Client: The target is the flagellar biosynthesis repressor FlbT from an unclassified Devosia: MTLRITLKPREQIYIGSARVSVDSESQTRINIDGELPVVREKDYLAADKAITTARKLYLVLQRAYLNNDFDSLSDEYFRLVGMMISTQPAAHTYITAINGKLAEQKLYAALREARTLVQFDEGLVSSGEEAPQWEGF

The starting nanobody, numbered sequentially along its chain, is: QVQLVETGGGLVQAGGSLRLSCATSGFSRRVLMMGWYRQAPGKERELVASIIVGIFPNYADSVKGRFTISRDNAKNTISLEMNSLKPDDTAVYYCNIQSYGRGGGDNWGQGTQVTVSS

Folding the sequences together gives this model.
Amino acid sequence: MTLRITLKPREQIYIGSARVSVDSESQTRINIDGELPVVREKDYLAADKAITTARKLYLVLQRAYLNNDFDSLSDEYFRLVGMMISTQPAAHTYITAINGKLAEQKLYAALREARTLVQFDEGLVSSGEEAPQWEGF
Amino acid sequence: QVQLVETGGGLVQAGGSLRLSCATSGFSRRVLMMGWYRQAPGKERELVASIIVGIFPNYADSVKGRFTISRDNAKNTISLEMNSLKPDDTAVYYCNIQSYGRGGGDNWGQGTQVTVSS
């Protein structure tokens, strides 16, 4: 499978454990052949920006996706889910969506559902509404 | 080889009680969610009760205070205790488990009929 990506000048992209940056003043096009996980810069959450429970849930799923290993992070995931729902019961719907994707073994889709949880938690979407276009962390 | 087998359905008078059980096998310990759904004739399958691991159970508004979902990990069973049954509770009840990892996925039992007479 080939993933075609257009990168802005100096944009970073994360492939597995690697960080790739464009060393160019101009737009760069790359093709990625393979099965490695890919996260664009706007979708990448740095650990020091994961200060809310919702963002910590996103970070756990980001790590699980990039390392293709949810099992090693599952205890932390369940702990954060408990905290999230105890403080924000309306998050139940978003957690249910994330769990559905995890059950299908679709880690990238689970990460996308976690992005919607973050938008909800940060007041960018009301419960039950469609999420707005994502502009990055 | 994940298997879910429901038992405990049957005919009961309005106001009566039933306890449904779901025997589970072949699952890893990595359960994400479990629940009971029901489907009445001519209607869509609807959530009755669910447990997300680490969270208090969630119930449909129509059954709150009357139904209780529980899990017995030692016996690998999920139960639904149904009290104060109404004719509107008549349906086929399905057990559901979602889990991750090898042997995971979205798994359903065959269903058990519950009929509540007036």
């Amino acid at each position: 499978m080939t993933l075609r990506i257009t990168l802005k000048p100096r944009e970073q992209i994360y492939i597995g454990s690697a960080r790739v940056s464009v060393d160019s003043e101009s737009q760069t096009r790359i093709n990625i052949d393979g099965e490695l996980p890919v996260v664009r810069e706007k979708d990448y959450l740095a650990a020091d920006k994961a200060i809310t429970t919702a963002r910590k849930l996103y970070l756990v799923l980001q790590r699980a996706y990039l390392n293709n290993d949810f099992d090693s992070l599952s205890d932390e995931y369940f702990r954060l889910v408990g905290m999230m729902i105890s403080t924000q019961p309306a998050a139940h719907t978003y957690i249910t969506a994330i769990n559905g994707k995890l059950a299908e073994q679709k880690l990238y889709a689970a990460l996308r559902e976690a992005r919607t949880l973050v938008q909800f938690d940060e007041g960018l979407v009301s419960s039950g509404e469609e999420a707005p276009q994502w502009e990055g962390f | 080889q994940v298997q879910l087998v429901e038992t405990g359905g049957g005919l009961v008078q309005a106001g009566g009680s039933l306890r449904l059980s779901c025997a589970t096998s072949g699952f890893s310990r990595r359960v994400l969610m479990m629940g009971w759904y029901r489907q009445a004739p001519g209607k869509e399958r609807e959530l009755v009760a669910s447990i997300i691991v680490g969270i208090f159970p969630n119930y449909a508004d129509s059954v709150k205070g009357r139904f209780t979902i529980s899990r017995d990990n030692a016996k690998n069973t999920i139960s639904l205790e149904m009290n104060s049954l109404k004719p509107d509770d008549t349906a086929v009840y399905y057990c559901n488990i979602q889990s991750y990892g090898r042997g995971g996925g979205d798994n359903w039992g065959q269903g058990t009929q519950v009929t509540v007479s007036s």

Consultant: All structures and binding outcomes here are computed, and none has experimental support.

Client: In CDR2, Ile52 rests against the target's His92 and Ile95. I'm tempted to drop I52Y from the panel. Would that mean missing a better binder?

Consultant: No, drop it; predicted binding declines. The variant has no reliable placement on the target. Tyrosine may be too bulky for the space beside that helix.

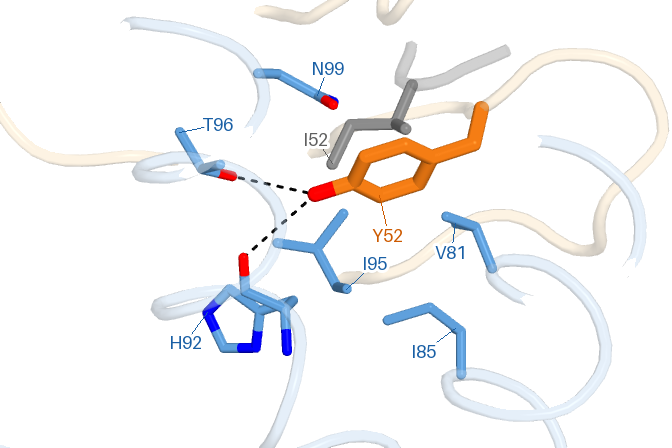
I52Y near the target's His92 and Ile95, with the old side chain gray, the new one orange and target residues blue. These views use one predicted model apiece and draw its polar contacts as dashes; the description keeps to bonds found in a majority of the models.

Client: Assume M33S+Y100F+G101S+G105Y were introduced. Met33 in CDR1 touches the target's Thr96. In CDR3, Tyr100 lies against the target's Phe70, Asp71, Ser74 and Phe78, hydrogen-bonding to Ser74. Gly101's backbone bonds to the target's Gln105, and Gly105 grazes its Ala103. Is binding predicted to drop?

Consultant: Yes, it is, and the docking becomes uncertain. Replacing two glycines could restrict the loop, but this trial cannot single out any one mutation.

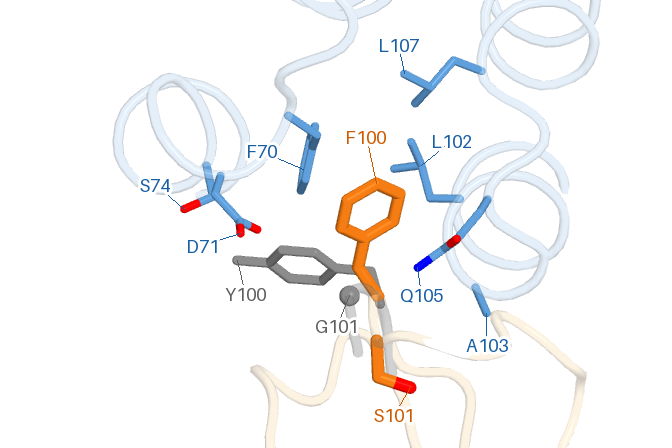
Y100F and G101S near the target's Phe70, Ser74 and Gln105.

Client: Leu32 in CDR1 nestles among the target's Phe78, Asn99, Leu102 and Ala103. Does L32I bring about stronger predicted binding than the parent sequence?

Consultant: No, predicted binding weakens, with no dependable pose. Isoleucine is just as large and hydrophobic but branches nearer the backbone, so this site probably selects for shape.

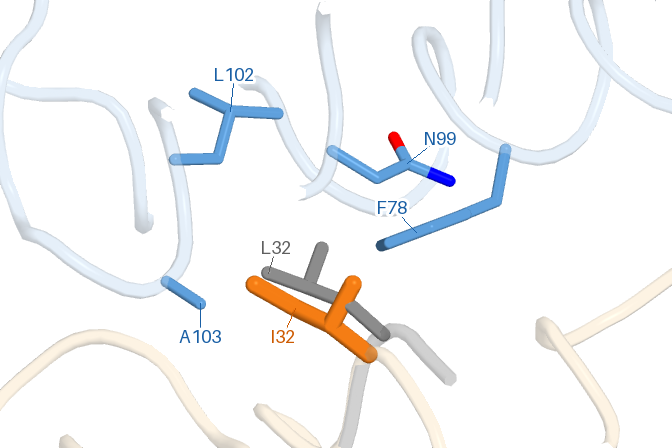
L32I with the target's Phe78, Asn99, Leu102 and Ala103.

Client: R30D+L32I+I55V+G105I alters Leu32 and Gly105 again. It also replaces Arg30 in CDR1, salt-bridged to the target's Asp71, and Ile55 in CDR2, against the target's Val81 and Ile85. Which is predicted to bind more strongly, variant or parent sequence?

Consultant: The parent sequence. The variant's position is unresolved. L32I is already unfavorable alone, and an aspartate facing the target's Asp71 could add repulsion.

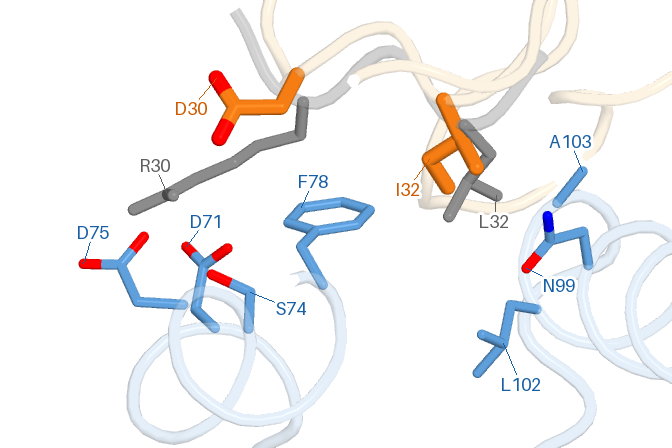
L32I and R30D, overlaid on the parent sequence's pose, near the target's Asp71, Phe78 and Leu102.

Client: R30K+L32R+Y100M+G104N changes the salt-bridging arginine, the nestled leucine and the CDR3 tyrosine, plus Gly104, which brushes the target's Ala103. Would skipping it mean missing a better binder?

Consultant: No, binding is expected to decline, and no convincing complex emerges. Lysine keeps the charge at 30, but arginine at 32 brings charge into largely hydrophobic surroundings. That is one possible cause among several.

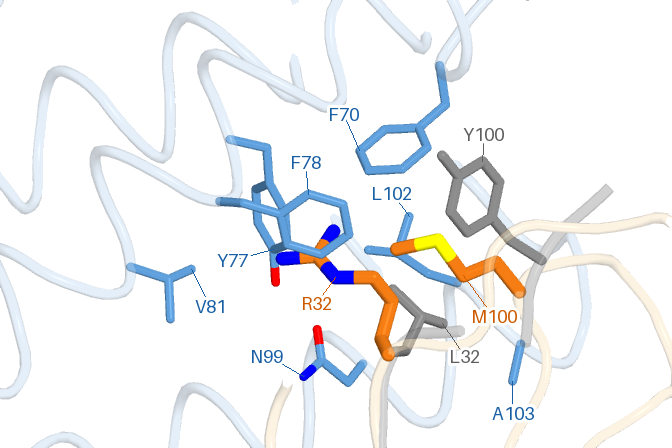
Y100M and L32R, overlaid on the parent sequence's pose, near the target's Phe70, Phe78 and Leu102.

Client: Gln98 in CDR3 only skims the target's Asn99, Gly100 and Ala103. Suppose Q98H goes in. Does predicted binding fall?

Consultant: Yes, it falls, and the pose is unreliable. Such light contacts hardly explain that, though a rigid ring may fit less easily than flexible glutamine.

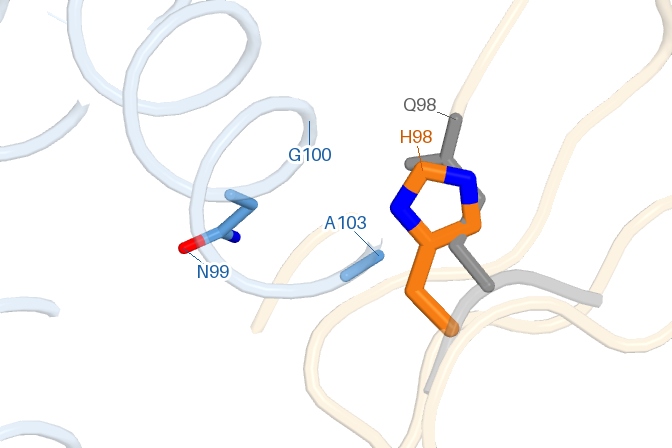
Q98H beside the target's Asn99, Gly100 and Ala103.

Client: Does Q98Y, at the same lightly touching position, give stronger predicted binding than the parent sequence?

Consultant: No, it comes out weaker, again without a settled placement. Two different rings now fare poorly, suggesting limited room against this stretch of helix.

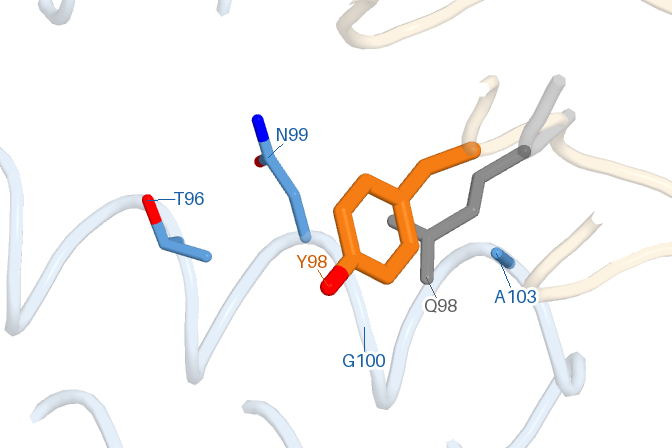
Q98Y beside the target's Thr96, Asn99, Gly100 and Ala103.

Client: Y100R replaces the ring lying against the target's Phe70 and Phe78. Rank it against the parent sequence: which should bind more strongly?

Consultant: The parent sequence, by prediction. The variant finds no clear binding position. Although the target's Asp71 is nearby, a flexible, charged side chain probably substitutes poorly for a ring beside two phenylalanines.

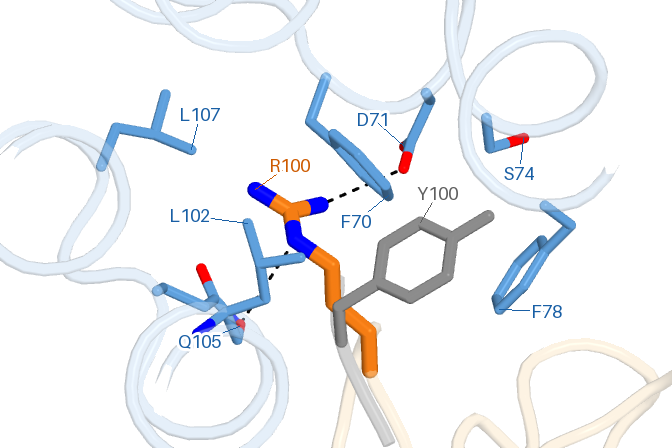
Y100R among the target's Phe70, Asp71, Ser74 and Phe78.

Client: I'm inclined to drop R30E+N58P+S99R+R102P. Besides Arg30's salt bridge, it affects Asn58 in CDR2, against the target's His92, and Ser99 and Arg102 in CDR3, which graze the target's Ala103 and Gln105 respectively. Would I miss a better binder?

Consultant: No, modelled binding declines and the docking is doubtful. The charge reversal could repel the target's Asp71, and two prolines could distort the backbone, but their effects cannot be separated.

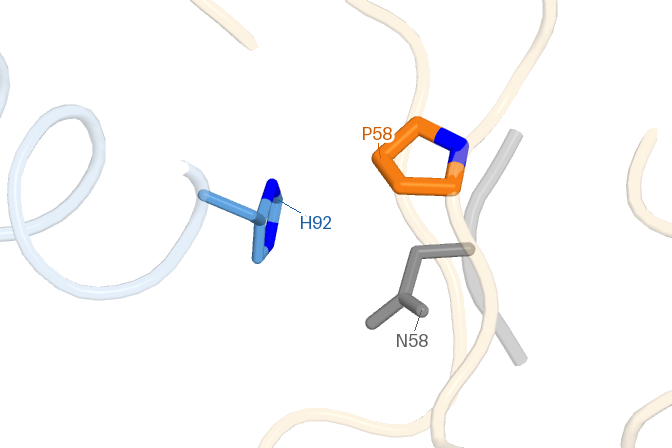
N58P next to the target's His92.

Client: Assume M33L were introduced, where methionine touches the target's Thr96. Is binding predicted to drop?

Consultant: Yes, and the complex is poorly defined. Leucine is also hydrophobic, so I suspect this spot needs the reach and flexibility of an unbranched side chain.

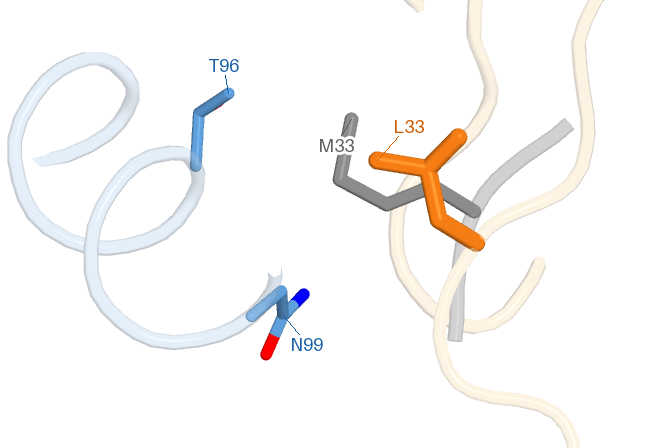
M33L near the target's Thr96 and Asn99.

Client: Tyr100 offers both a ring and a hydrogen bond to the target's Ser74. Does Y100Q bring stronger predicted binding?

Consultant: No, weaker, with no trustworthy pose. Glutamine can form hydrogen bonds but lacks the flat hydrophobic face, which suggests the ring matters more.

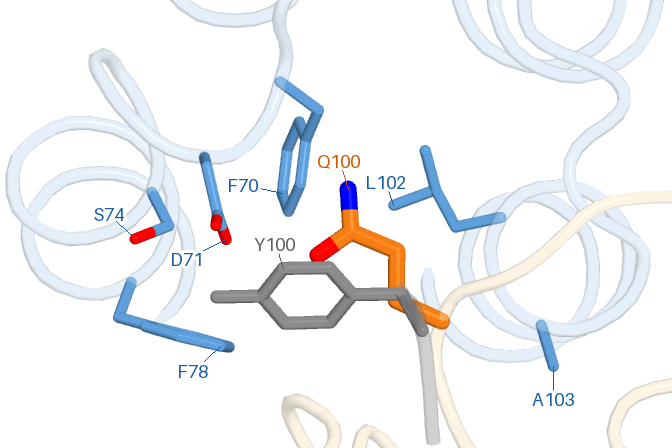
Y100Q, overlaid on the parent sequence's pose, near the target's Phe70, Ser74 and Phe78.

Client: G54A+S99P+Y100T+G101L changes Gly54 in CDR2, which has no steady contact, along with the peripheral Ser99, the ring at 100 and Gly101, whose backbone bonds to the target's Gln105. How does it rank against the parent sequence?

Consultant: The parent sequence is predicted to bind more strongly, and the variant's placement is uncertain. Losing the ring while constraining both its neighbors may disrupt CDR3, though no mutation is isolated.

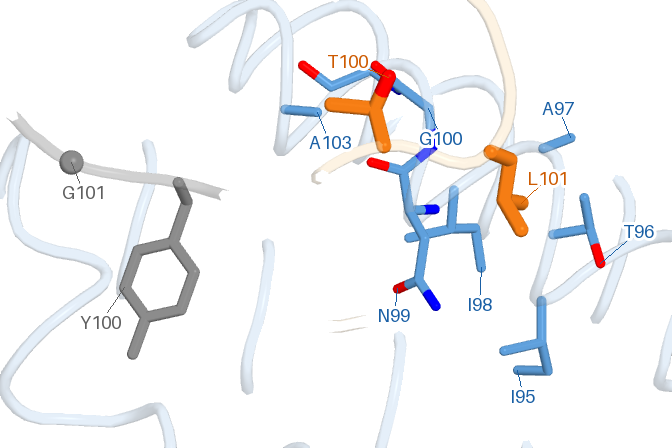
Y100T and G101L, overlaid on the parent sequence's pose, near the target's Thr96, Asn99 and Ala103.

Client: Y100F alone removes the hydroxyl from the tyrosine that hydrogen-bonds to the target's Ser74. I'm tempted to drop it. Would that mean missing a better binder?

Consultant: Yes, keep it; predicted binding is far better, and this becomes the parent sequence. Phe100 contacts the target's Phe70 and Leu102. Elsewhere, Leu32 gains a backbone hydrogen bond to the target's Asn99, Ile52 trades the target's Ile95 for Ile85, Val53 picks up its Val81, and Ile55 loses both its contacts.

The plain ring probably settles more easily into hydrophobic surroundings, letting the nanobody shift. The earlier combination containing Y100F evidently masked its benefit.

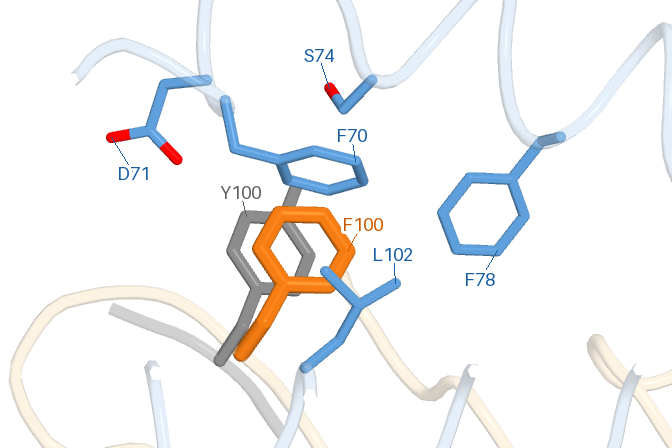
Y100F with the target's Phe70, Ser74, Phe78 and Leu102.

Client: In this parent sequence, Arg30 only brushes the target's Ser74 and Phe78. Assume R30S were introduced. Is binding predicted to drop?

Consultant: Yes, steeply, and no reliable pose remains. Those faint contacts do not explain the loss. Arginine's length and charge may still matter near the target's Asp71, its salt-bridge partner in the starting design.

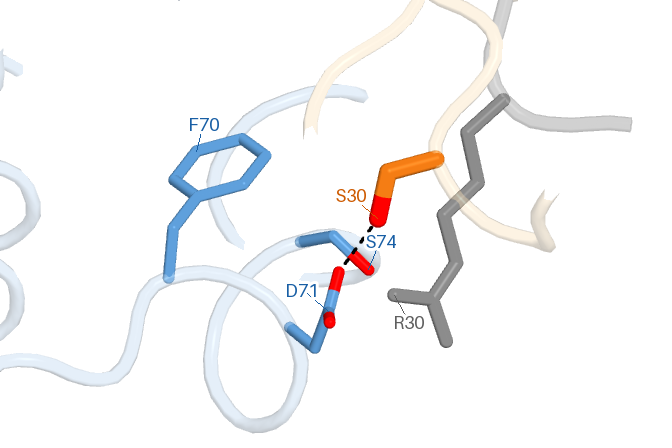
R30S near the target's Phe70, Asp71 and Ser74.

Client: Val53 in CDR2 sits against the target's Phe78 and Val81. Does V53N bring about stronger predicted binding than the parent sequence?

Consultant: Yes, stronger binding is predicted, so V53N carries forward alongside Y100F. Asn53 keeps the contact with the target's Val81 and hydrogen-bonds to the backbone of its Phe78. Ile52 regains the target's Ile95, and Phe56 gains a backbone hydrogen bond to the target's His92, while Asn58 loses its bond to that histidine. A small polar side chain seems to suit this hydrophobic patch because a backbone partner is within reach.

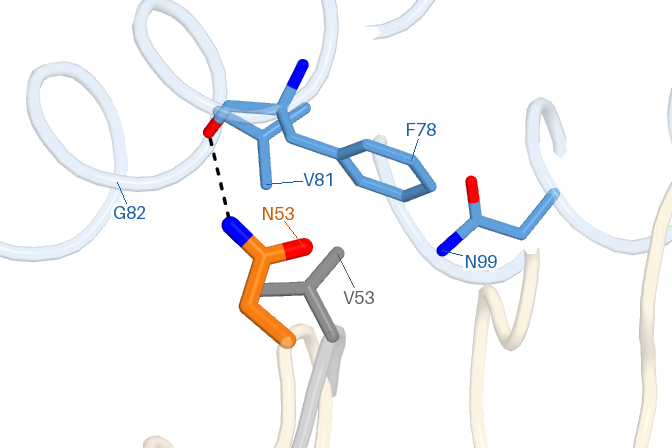
V53N beside the target's Phe78, Val81 and Gly82.

Client: Leu32 still sits among the target's Phe78, Asn99, Leu102 and Ala103, with a backbone bond to Asn99. Rank L32W against the parent sequence: which binds more strongly in the predictions?

Consultant: The parent sequence, by a wide margin. The variant cannot be placed with confidence. Tryptophan probably overfills the site, which, together with the isoleucine result, points to a close fit around leucine.

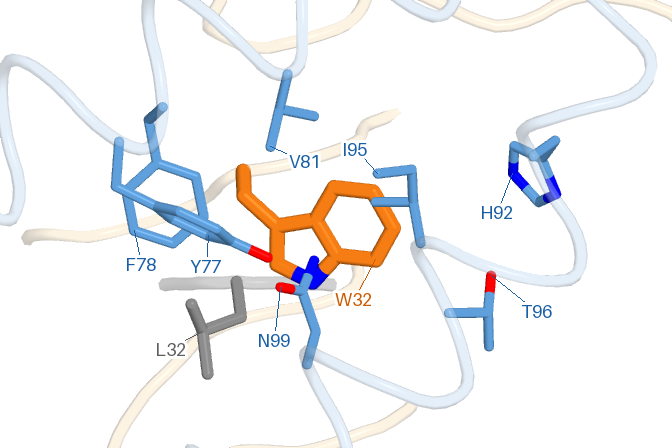
L32W near the target's Tyr77, Phe78, Val81 and Asn99.

Client: Consider M33Q+F56Y+Q98L+S99T. Met33 touches the target's Thr96, while Phe56 in CDR2 lies against its Gly82 and Ile85 and bonds to its His92. Gln98 now rests on the target's Ala103, which Ser99 grazes. Would dropping this variant mean missing a better binder?

Consultant: Yes, keep it; it is predicted to bind better and becomes the parent sequence. Gln33 retains the contact with the target's Thr96 and hydrogen-bonds to both Thr96 and Asn99. Leu98 meets the target's Asn99 and Ala103. Tyr56 and Thr99 keep their predecessors' contacts, while Leu32 loses its backbone bond.

Glutamine is unbranched like methionine but adds a polar tip, and leucine at 98 offers hydrophobic contact without a ring. Either could help, but the gain belongs to the four mutations together.

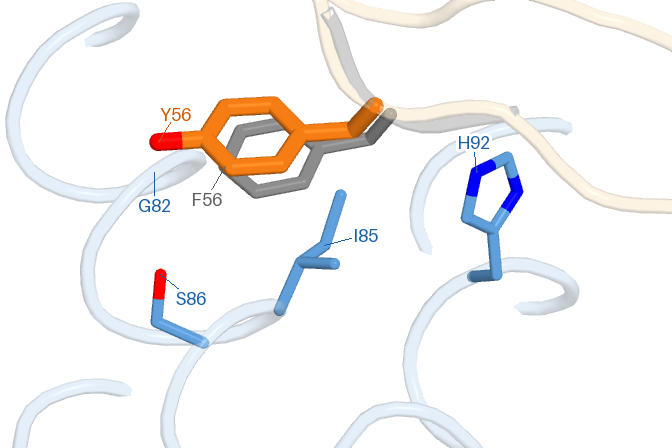
F56Y with the target's Gly82, Ile85, Ser86 and His92.

Client: Which design is best overall?

Consultant: The one carrying M33Q+V53N+F56Y+Q98L+S99T+Y100F. Its modelled interface is confident, and its predicted binding is far better than the starting design's. Its sequence is: QVQLVETGGGLVQAGGSLRLSCATSGFSRRVLQMGWYRQAPGKERELVASIINGIYPNYADSVKGRFTISRDNAKNTISLEMNSLKPDDTAVYYCNILTFGRGGGDNWGQGTQVTVSS

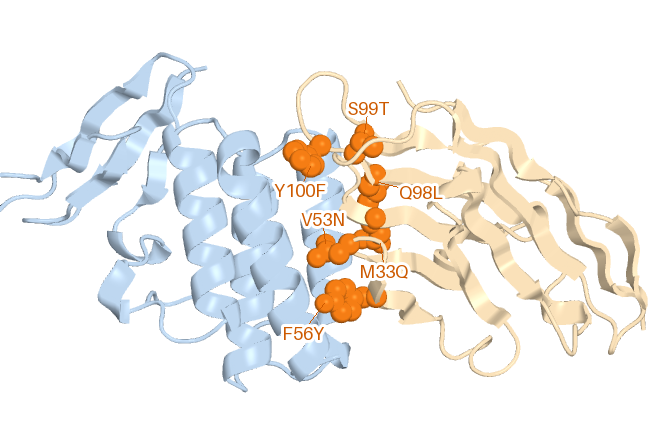
The final complex, with the target pale blue, the binder pale orange and side chains that differ from the start as orange spheres.

Client: What does this target want from a binder?

Consultant: The predictions favor closely fitted hydrophobic side chains on its helical face. Leucine at binder position 32 sits among the target's Phe78, Asn99, Leu102 and Ala103. Phenylalanine at 100 covers the target's Phe70, Asp71, Ser74 and Phe78 in the final model, and isoleucine at 52 meets its Ile85, His92 and Ile95.

Around these, they favor polar groups with specific partners: Arg30, again salt-bridged to the target's Asp71, and Asn53, bonded to the backbone of its Phe78. Gly101 keeps its backbone bond to the target's Gln105. Gln33, Tyr56 and Leu98 also contribute contacts, but are supported only as part of a combination.

They disfavor isoleucine or tryptophan at binder position 32, tyrosine at 52, rings at 98, leucine at 33, serine at 30, and arginine or glutamine in place of the ring at 100.